The binder covered a mixed surface on its target, a replication-associated protein containing an ORF2/G2P domain. Several helices contributed hydrophobic side chains, a group of arginines supplied positive charge, and the C-terminal tail offered both nonpolar residues and exposed backbone.

Target sequence: MSSPSPRAGDELRHMIEAVTFLNPAAVTLTLKKRAGGNVIDQIKASINFRHFRNRLDHAVLGSAAKKHGRRLRMLAVLEISADNRLHYHCIIDRPYHCSFERFSAIVREQWSKTDFGYQQIDIQDQADAGWTDYILKQRQKCSLFDSIDWANCHLIAG

Starting binder, a 93-residue minibinder: DEEKKLKQKFNFRQKLSQELHLSVLKQIKAKKINLKNIKKEAKKIVEDLKKEGKYDSDIKKFPVKLIKKGDSIFVYFNGDLIFSLSSEELKKQ

The predicted pose of the binder on its target:
């Protein structure tokens, strides 16, 4: 009958916090404000990210993505500021056989191929342990659930 | 109008993905994860969203599909992969 309780939201937060990334990269992706006469919003950002996610999975995982449905474990959080500036903060599990340099090049290339992908991109290797914890703590204040782009996350093992 | 429909589709996809993740993570914790239970919970989630008026009326068939490929279970929303469960995760049962 009713919407999920606040207690269910707390439980999901704890489950997300318990997600173990094996080889996490911290990725910040900035969005253009306009593309082809369209002004960015949360929905267009999510559609744009879905194209990026699909391209990234294919470019990094190759035939495993197509033949076996494998996906990179990923947390995708969208920030919306008062001036409508949008960007994604992501944790993405990089496969050990894909070097950080190659992974970074693929991320930059695939983001640039999306309609709203902007050139400001930051990609950091595992040097910042606890990055997942920082992202979740930074997003707790108002609406963590509204900030998570759930349809583009892959938090359960694949 | 077109903008209202797009928002409805977006909200439905986001809420469905959220609820499915929560349900599956609960089933894993309770050691009750399997295809039957995932399907049962997916049906419950969809029915609850219908009761709440949050269902995308343009969707005529049940929107969640579960496919077993090898040792993994794949969960799709209208052809888009939401998540997968690896054989390793299933073995932890």
């Amino acid at each position: 009958m009713s919407s999920p309780s606040p207690r269910a939201g707390d439980e999901l937060r704890h489950m997300i916090e318990a997600v173990t990334f094996l080889n996490p990269a911290a990725v910040t992706l900035t969005l253009k404000k306009r593309a082809g006469g369209n002004v960015i919003d949360q929905i267009k950002a999510s559609i744009n990210f879905r194209h990026f996610r699909n391209r990234l999975d294919h470019a990094v995982l190759g035939s495993a993505a197509k033949k076996h449905g494998r996906r990179l474990r990923m947390l995708a959080v969208l920030e919306i500021s008062a001036d409508n500036r949008l960007h994604y903060h992501c944790i993405i599990d990089r496969p050990y056989h894909c070097s950080f340099e190659r992974f970074s090049a693929i991320v930059r290339e695939q983001w640039s191929k999306t309609d709203f992908g902007y050139q400001q991109i930051d990609i950091q290797d595992q040097a910042d342990a606890g990055w997942t914890d920082y992202i979740l703590k930074q997003r707790q204040k108002c609406s963590l659930f509204d900030s998570i782009d759930w349809a583009n996350c892959h938090l359960i093992a694949g | 109008d077109e903008e209202k429909k797009l928002k409805q589709k977006f909200n439905f996809r986001q809420k469905l993905s959220q609820e499915l993740h929560l349900s599956v993570l609960k089933q894993i914790k309770a050691k009750k994860i399997n295809l039957k239970n995932i399907k049962k919970e997916a049906k419950k989630i969809v029915e609850d969203l219908k009761k709440e008026g949050k269902y995308d009326s343009d969707i005529k068939k049940f929107p969640v599909k579960l496919i077993k490929k090898g040792d993994s279970i794949f969960v799709y929303f209208n052809g888009d992969l939401i998540f997968s469960l690896s054989s390793e995760e299933l073995k932890k049962q």

All structures and effects on binding described here were computed, and none was measured.

At the start, the binder's first helix ran from target I43, past F145 and W150, to M15 and I156, while its third strand lay along the target's tail. Each candidate was compared with the working design, the best one so far.

## Candidate 1

F10->N/Q18->V gave a far lower predicted affinity. In the binder's first helix, F10 had rested against target Q42, I43 and S46, and Q18 against target F145 and W150. The variant could not be placed reliably, so its contacts were unknown. Both replacements were smaller and may have left these surfaces uncovered.

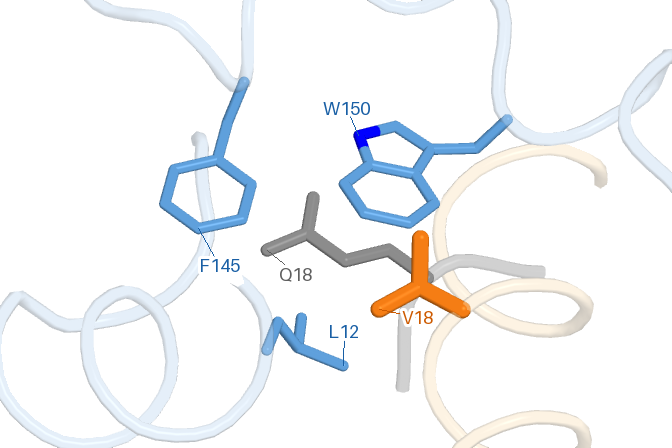
Q18->V beside target L12, F145 and W150, with the old side chain gray, the new one orange and target residues blue. Dashes in these pictures mark polar contacts in a single prediction; the text counts only contacts that most of the models share.

## Candidate 2

With S17->A/H21->N/F62->Q, predicted affinity was essentially unchanged, and the starting design stayed. In the first helix, A17 kept serine's contact with target W150 and added A151, while N21 met W150 in place of histidine's partners, L155 and I156. Binder loop position 62 had no lasting contact either way. The binder shifted, gaining a salt bridge from its D71 to target R70 but losing a backbone hydrogen bond from its I82 to target H154, so gains and losses may have cancelled.

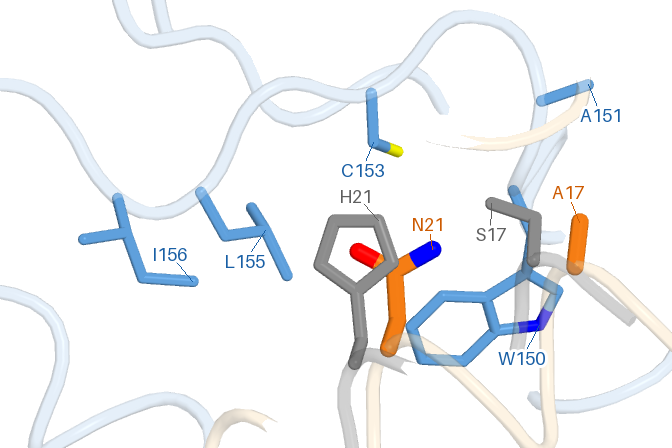
H21->N and S17->A with target W150, A151, L155 and I156.

## Candidate 3

N11->E/H21->N/E89->D also left predicted affinity about level and was not kept. Binder N21 again traded target L155 and I156 for W150. Position 11 stayed clear of the target, and position 89, in the fourth helix, only grazed the tail with either acid. Asparagine thus seemed tolerable at 21 in this setting.

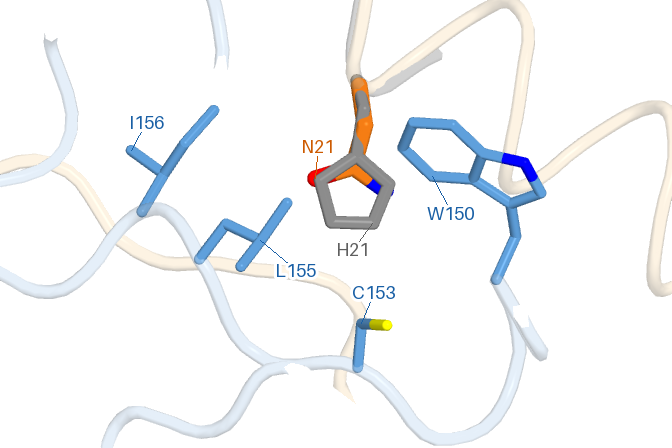
H21->N with target W150, C153, L155 and I156.

## Candidate 4

Predicted affinity was lower for Q18->M/H21->E/L81->I. Binder M18 added target L12 to its aromatic neighbors, E21 kept histidine's partners and hydrogen-bonded to the target L155 backbone, and I81, in the third strand, touched target R71 as leucine had. These contacts did not explain the decline. Possible costs were a charge placed among nonpolar residues and the lost backbone hydrogen bond between binder I82 and target H154.

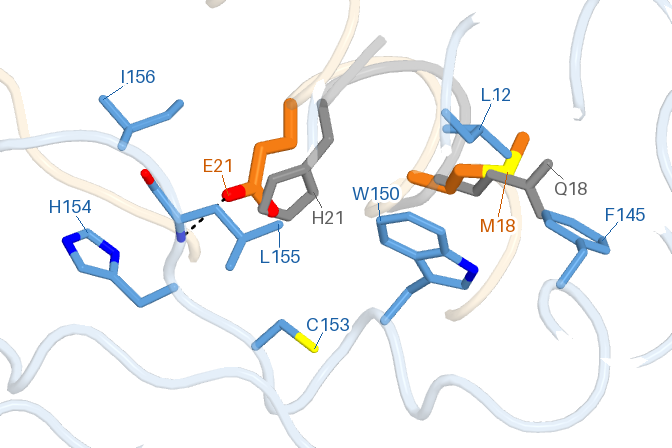
H21->E and Q18->M with target L12, F145, W150, L155 and I156.

## Candidate 5

K15->E/L25->K/S86->K lowered predicted affinity sharply, and no dependable bound arrangement emerged. In the starting binder, K15 had no stable contact, L25 lay against target I156, and S86, in the third strand, met target G158. Lysine at 25 would have brought charge to a hydrophobic surface, a plausible penalty that could not be separated from the other substitutions.

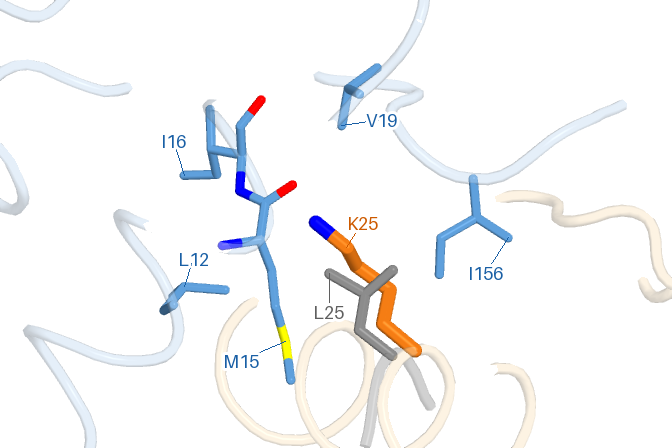
L25->K laid onto the earlier design's pose, near target L12, M15, V19 and I156.

## Candidate 6

Q18->W/L81->D produced a far higher predicted affinity and became the working design. The large ring of binder W18 kept target F145 and W150 and extended to E11, L12 and M15. Where leucine had only leaned on target R71, D81 formed salt bridges with target R50 and R53, along with a backbone hydrogen bond to R50. The binder also shifted, pairing its D71 with target R70. Wider hydrophobic coverage and complementary charge were both reasonable explanations, and this candidate alone could not distinguish them.

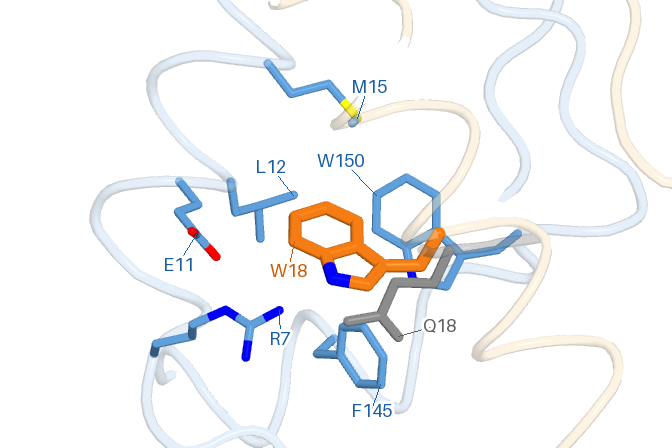
Q18->W with target E11, L12, M15, F145 and W150.

## Candidate 7

For R13->F/G70->N/D80->Y, predicted affinity was far lower, with no credible placement on the target. Binder R13 had touched target A151 while sitting near the like charge of R50, D80 had lain against R50, and loop residue G70 had made no regular contact. Any relief from repulsion was apparently outweighed, perhaps by crowding from the aromatic rings or by loss of a flexible glycine.

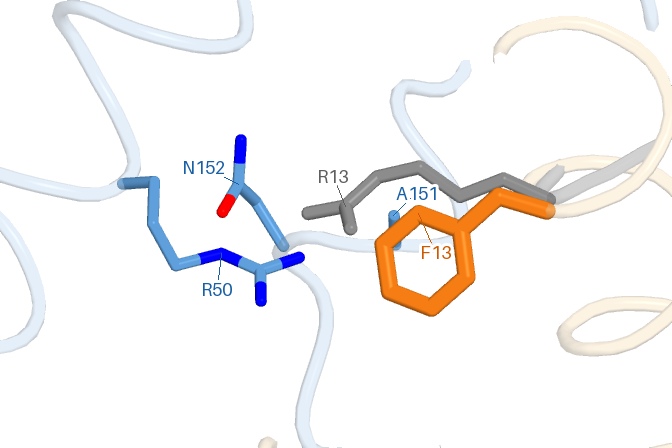
R13->F with target R50, A151 and N152.

## Candidate 8

Q14->R/S17->N/D81->Y caused a steep fall in predicted affinity and left the binding position unresolved. Binder Q14 had hydrogen-bonded to target D149 and the backbone of W150 and A151, S17 to the W150 backbone, and D81 had paired with target R50 and R53. Larger side chains probably fitted the close polar contacts poorly, and tyrosine could not replace the negative charge.

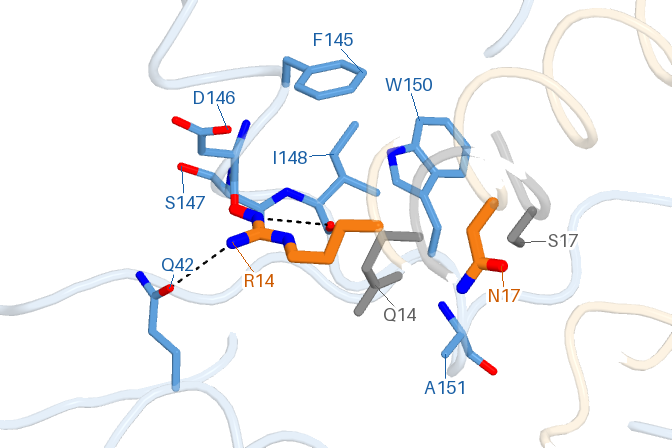
Q14->R and S17->N with target Q42, F145, W150 and A151.

## Candidate 9

L22->Y/V24->F made no appreciable difference to predicted affinity and was set aside. In the first helix, Y22 met target E11 and M15 just as leucine had, while F24 only brushed target I156, which valine had contacted more fully. The salt bridge from binder K26 to target E11 disappeared. The added bulk found no new partners.

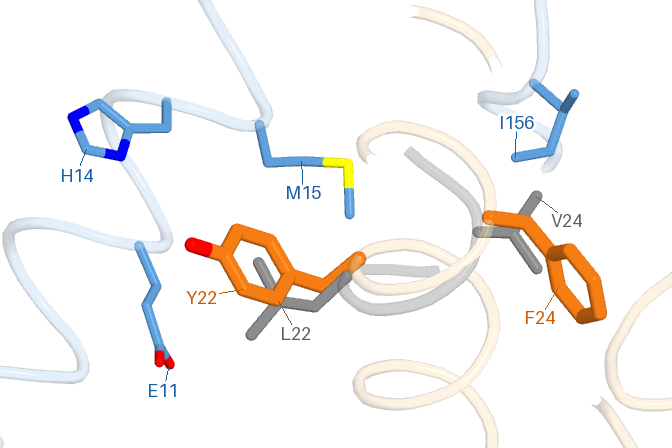
L22->Y and V24->F with target E11, H14, M15 and I156.

## Candidate 10

Predicted affinity dropped far below the working design with K15->E/H21->S. Binder H21 had been nestled among target M15, L155 and I156, whereas serine scarcely reached M15 and W150. E15 lay closer against target F145 than lysine had. The binder shifted, and its S17 lost the hydrogen bond to the target W150 backbone. Serine may have been too small, although K15->E had now appeared in two steep declines and was equally suspect.

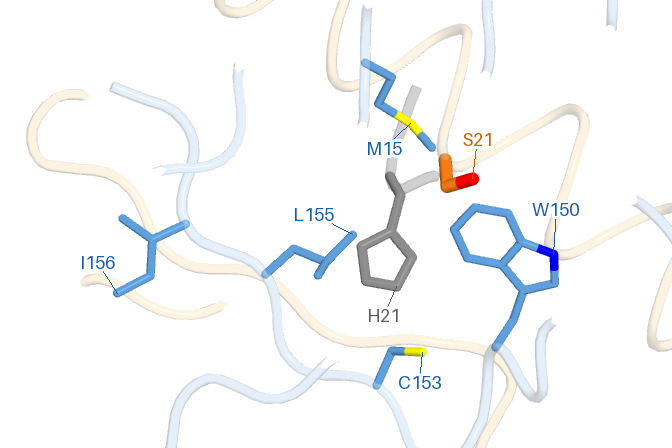
H21->S with target M15, W150, L155 and I156.

## Candidate 11

K69->E/D80->N/E89->V held predicted affinity roughly steady, so the working design stood. In the binder's first strand, lysine's contact with target G69 gave way to glancing contacts with H68, G69 and R71, without a salt bridge. Binder N80 stayed against target R50, and V89 skimmed I156. Binder W18 also lost target E11, L12 and M15, hinting that its extra reach was dispensable, though a new backbone hydrogen bond between binder S86 and target I156 may have compensated.

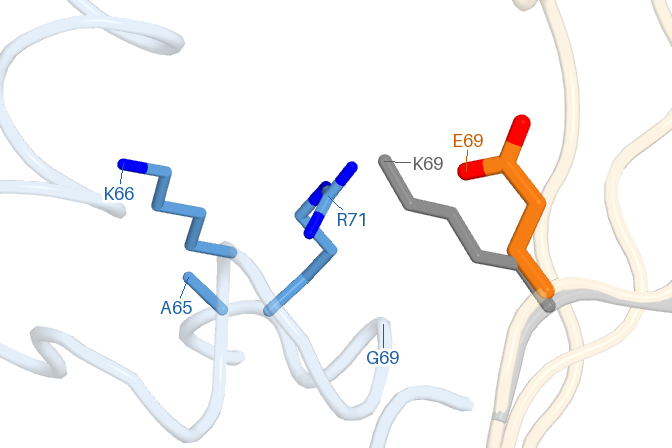
K69->E with target A65, K66, G69 and R71.

## Candidate 12

K9->I/S17->A/W18->Q raised predicted affinity and was carried forward as the working design. Binder Q18 gave up tryptophan's reach to target E11, L12 and M15, but kept F145 and W150 and hydrogen-bonded to W150. A17 lost serine's hydrogen bond yet still fitted against target W150 and A151. Position 9 had no steady contact before or after. Elsewhere, binder Q14 gained a hydrogen bond to target S46, and binder S86 a backbone one to target I156.

The smaller side chains may have let the helix seat better, though no substitution was isolated. Since tryptophan proved unnecessary, D81 became the likelier source of the earlier gain.

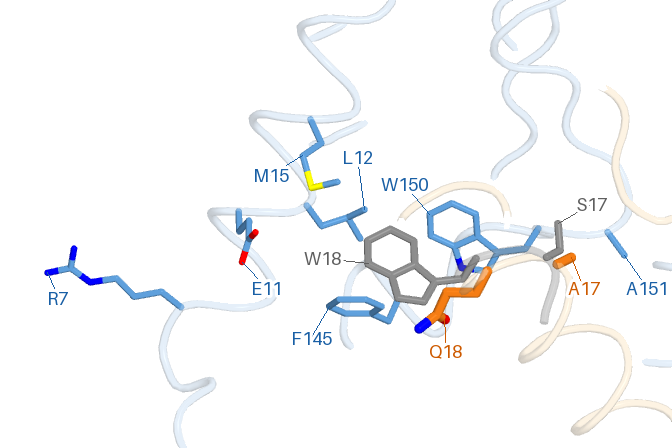
W18->Q and S17->A with target L12, M15, F145, W150 and A151.

## Candidate 13

F10->R/H21->Q/I82->L led to a much lower predicted affinity. Binder R10 touched target I43 and I47, losing phenylalanine's contacts with Q42 and S46. H21 had lain against target W150, C153 and L155 and hydrogen-bonded to the C153 backbone, whereas Q21 engaged only W150. In the third strand, L82 had a looser hold on target A151 than isoleucine. The binder shifted, plausibly because several snug fits were disturbed together.

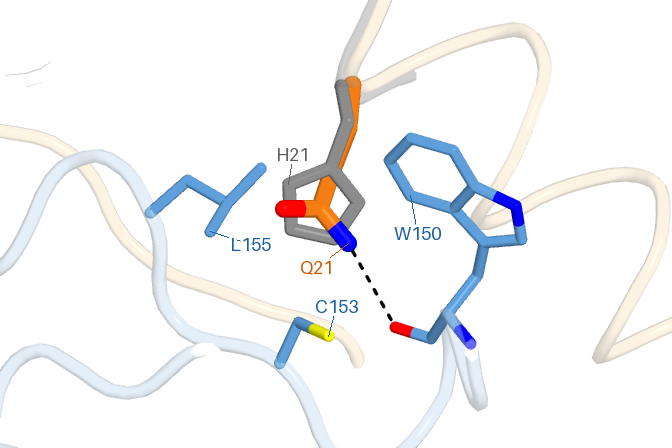
H21->Q with target W150, C153 and L155.

## Candidate 14

A far lower predicted affinity followed Q18->D/S86->V, and the complex could not be modelled with confidence. Binder Q18 had contacted target F145 and W150, where the shorter, charged aspartate was probably a poor match. Binder S86 had touched target A157 and paired backbone to backbone with I156. Valine retained those backbone groups, but its branched side chain may have crowded the tail.

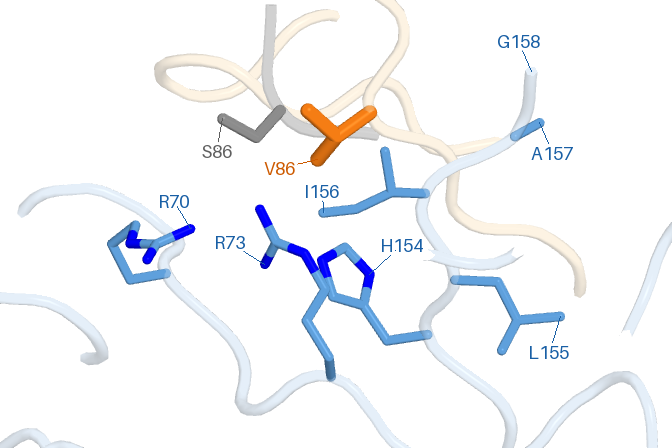
S86->V with target R73, I156, A157 and G158.

## Candidate 15

D81->S/E89->D reduced predicted affinity. Binder S81 lost aspartate's salt bridges and backbone hydrogen bonds with target R50 and R53. E89 had by now formed a salt bridge with target R73, which the shorter D89 lacked, although it hydrogen-bonded to the target G158 backbone. Lost charge pairing was the likely cause. E89->D had appeared harmless in candidate 3, when that bridge was absent.

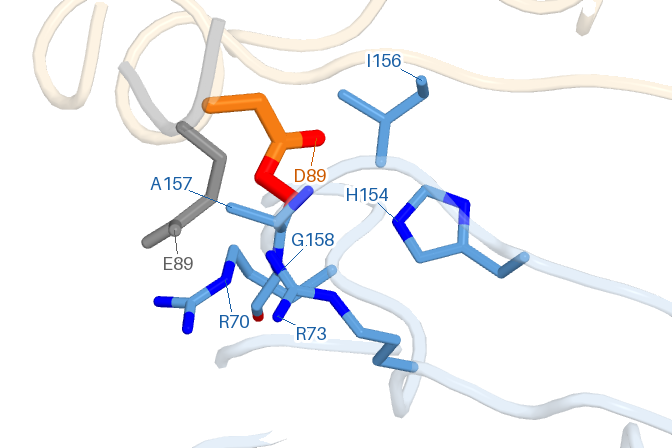
E89->D with target R73, I156, A157 and G158.

## Candidate 16

With I82->S/S86->G, predicted affinity was again lower. Binder S82 made only slight contact with target R50 and A151, where isoleucine had sat firmly against A151. G86 kept the backbone hydrogen bond to target I156 but lost A157. Both substitutions removed packing, and glycine may also have made the strand less stable.

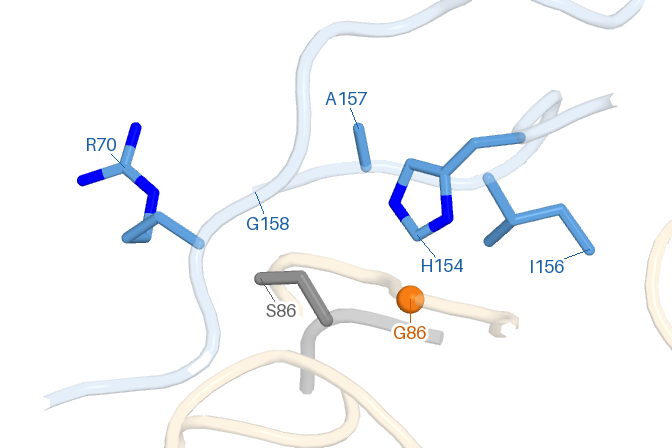
S86->G with target H154, I156, A157 and G158.

## Candidate 17

F10->L/L90->W came out far lower in predicted affinity. Binder L10, like arginine before it, met target I43 and I47 but not Q42 or S46. In the fourth helix, W90 lost leucine's contact with target I156 and found no lasting replacement. Both positions stayed hydrophobic, which suggested that shape mattered at one or both.

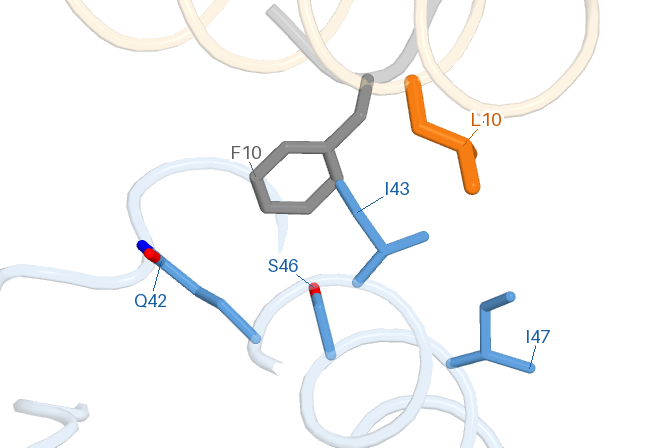
F10->L with target Q42, I43, S46 and I47.

## What the predictions favored

The best design was candidate 12, which differed from the start by K9->I/S17->A/L81->D. Its modelled interface was confident and its predicted affinity far higher.

Final sequence: DEEKKLKQIFNFRQKLAQELHLSVLKQIKAKKINLKNIKKEAKKIVEDLKKEGKYDSDIKKFPVKLIKKGDSIFVYFNGDDIFSLSSEELKKQ

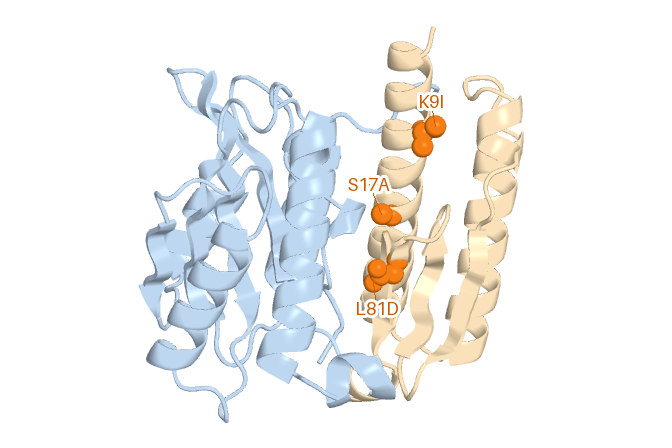
The whole final complex, with the target pale blue, the binder pale orange and side chains that differ from the start as orange spheres.

Along the binder's first helix, the predictions favored phenylalanine at 10 against target Q42, I43 and S46, glutamine at 14 for hydrogen bonds around target D149 to A151, and a small residue at 17 beside target W150. Position 18 suited glutamine or tryptophan against target F145 and W150. Histidine at 21 bridged target W150, C153 and L155, with asparagine tolerated early on.

On the other side of the interface, they favored acids that reached the target's arginines: aspartate at binder 81 for R50 and R53, and glutamate at 89 for R73. Binder I82 covered target A151, S86 paired with the tail's backbone, and L85 and L90 covered target I156.

Because substitutions always came in groups, the warnings applied to combinations. Predicted affinity fell in candidates that replaced binder F10, enlarged 14 and 17, removed the acid at 81, exchanged I82 or S86, or put new charges at 15, 18, 21 or 25. Overall, the predictions favored a close fit around target W150 and the tail, with negative charge directed at the arginines, over simply adding bulk.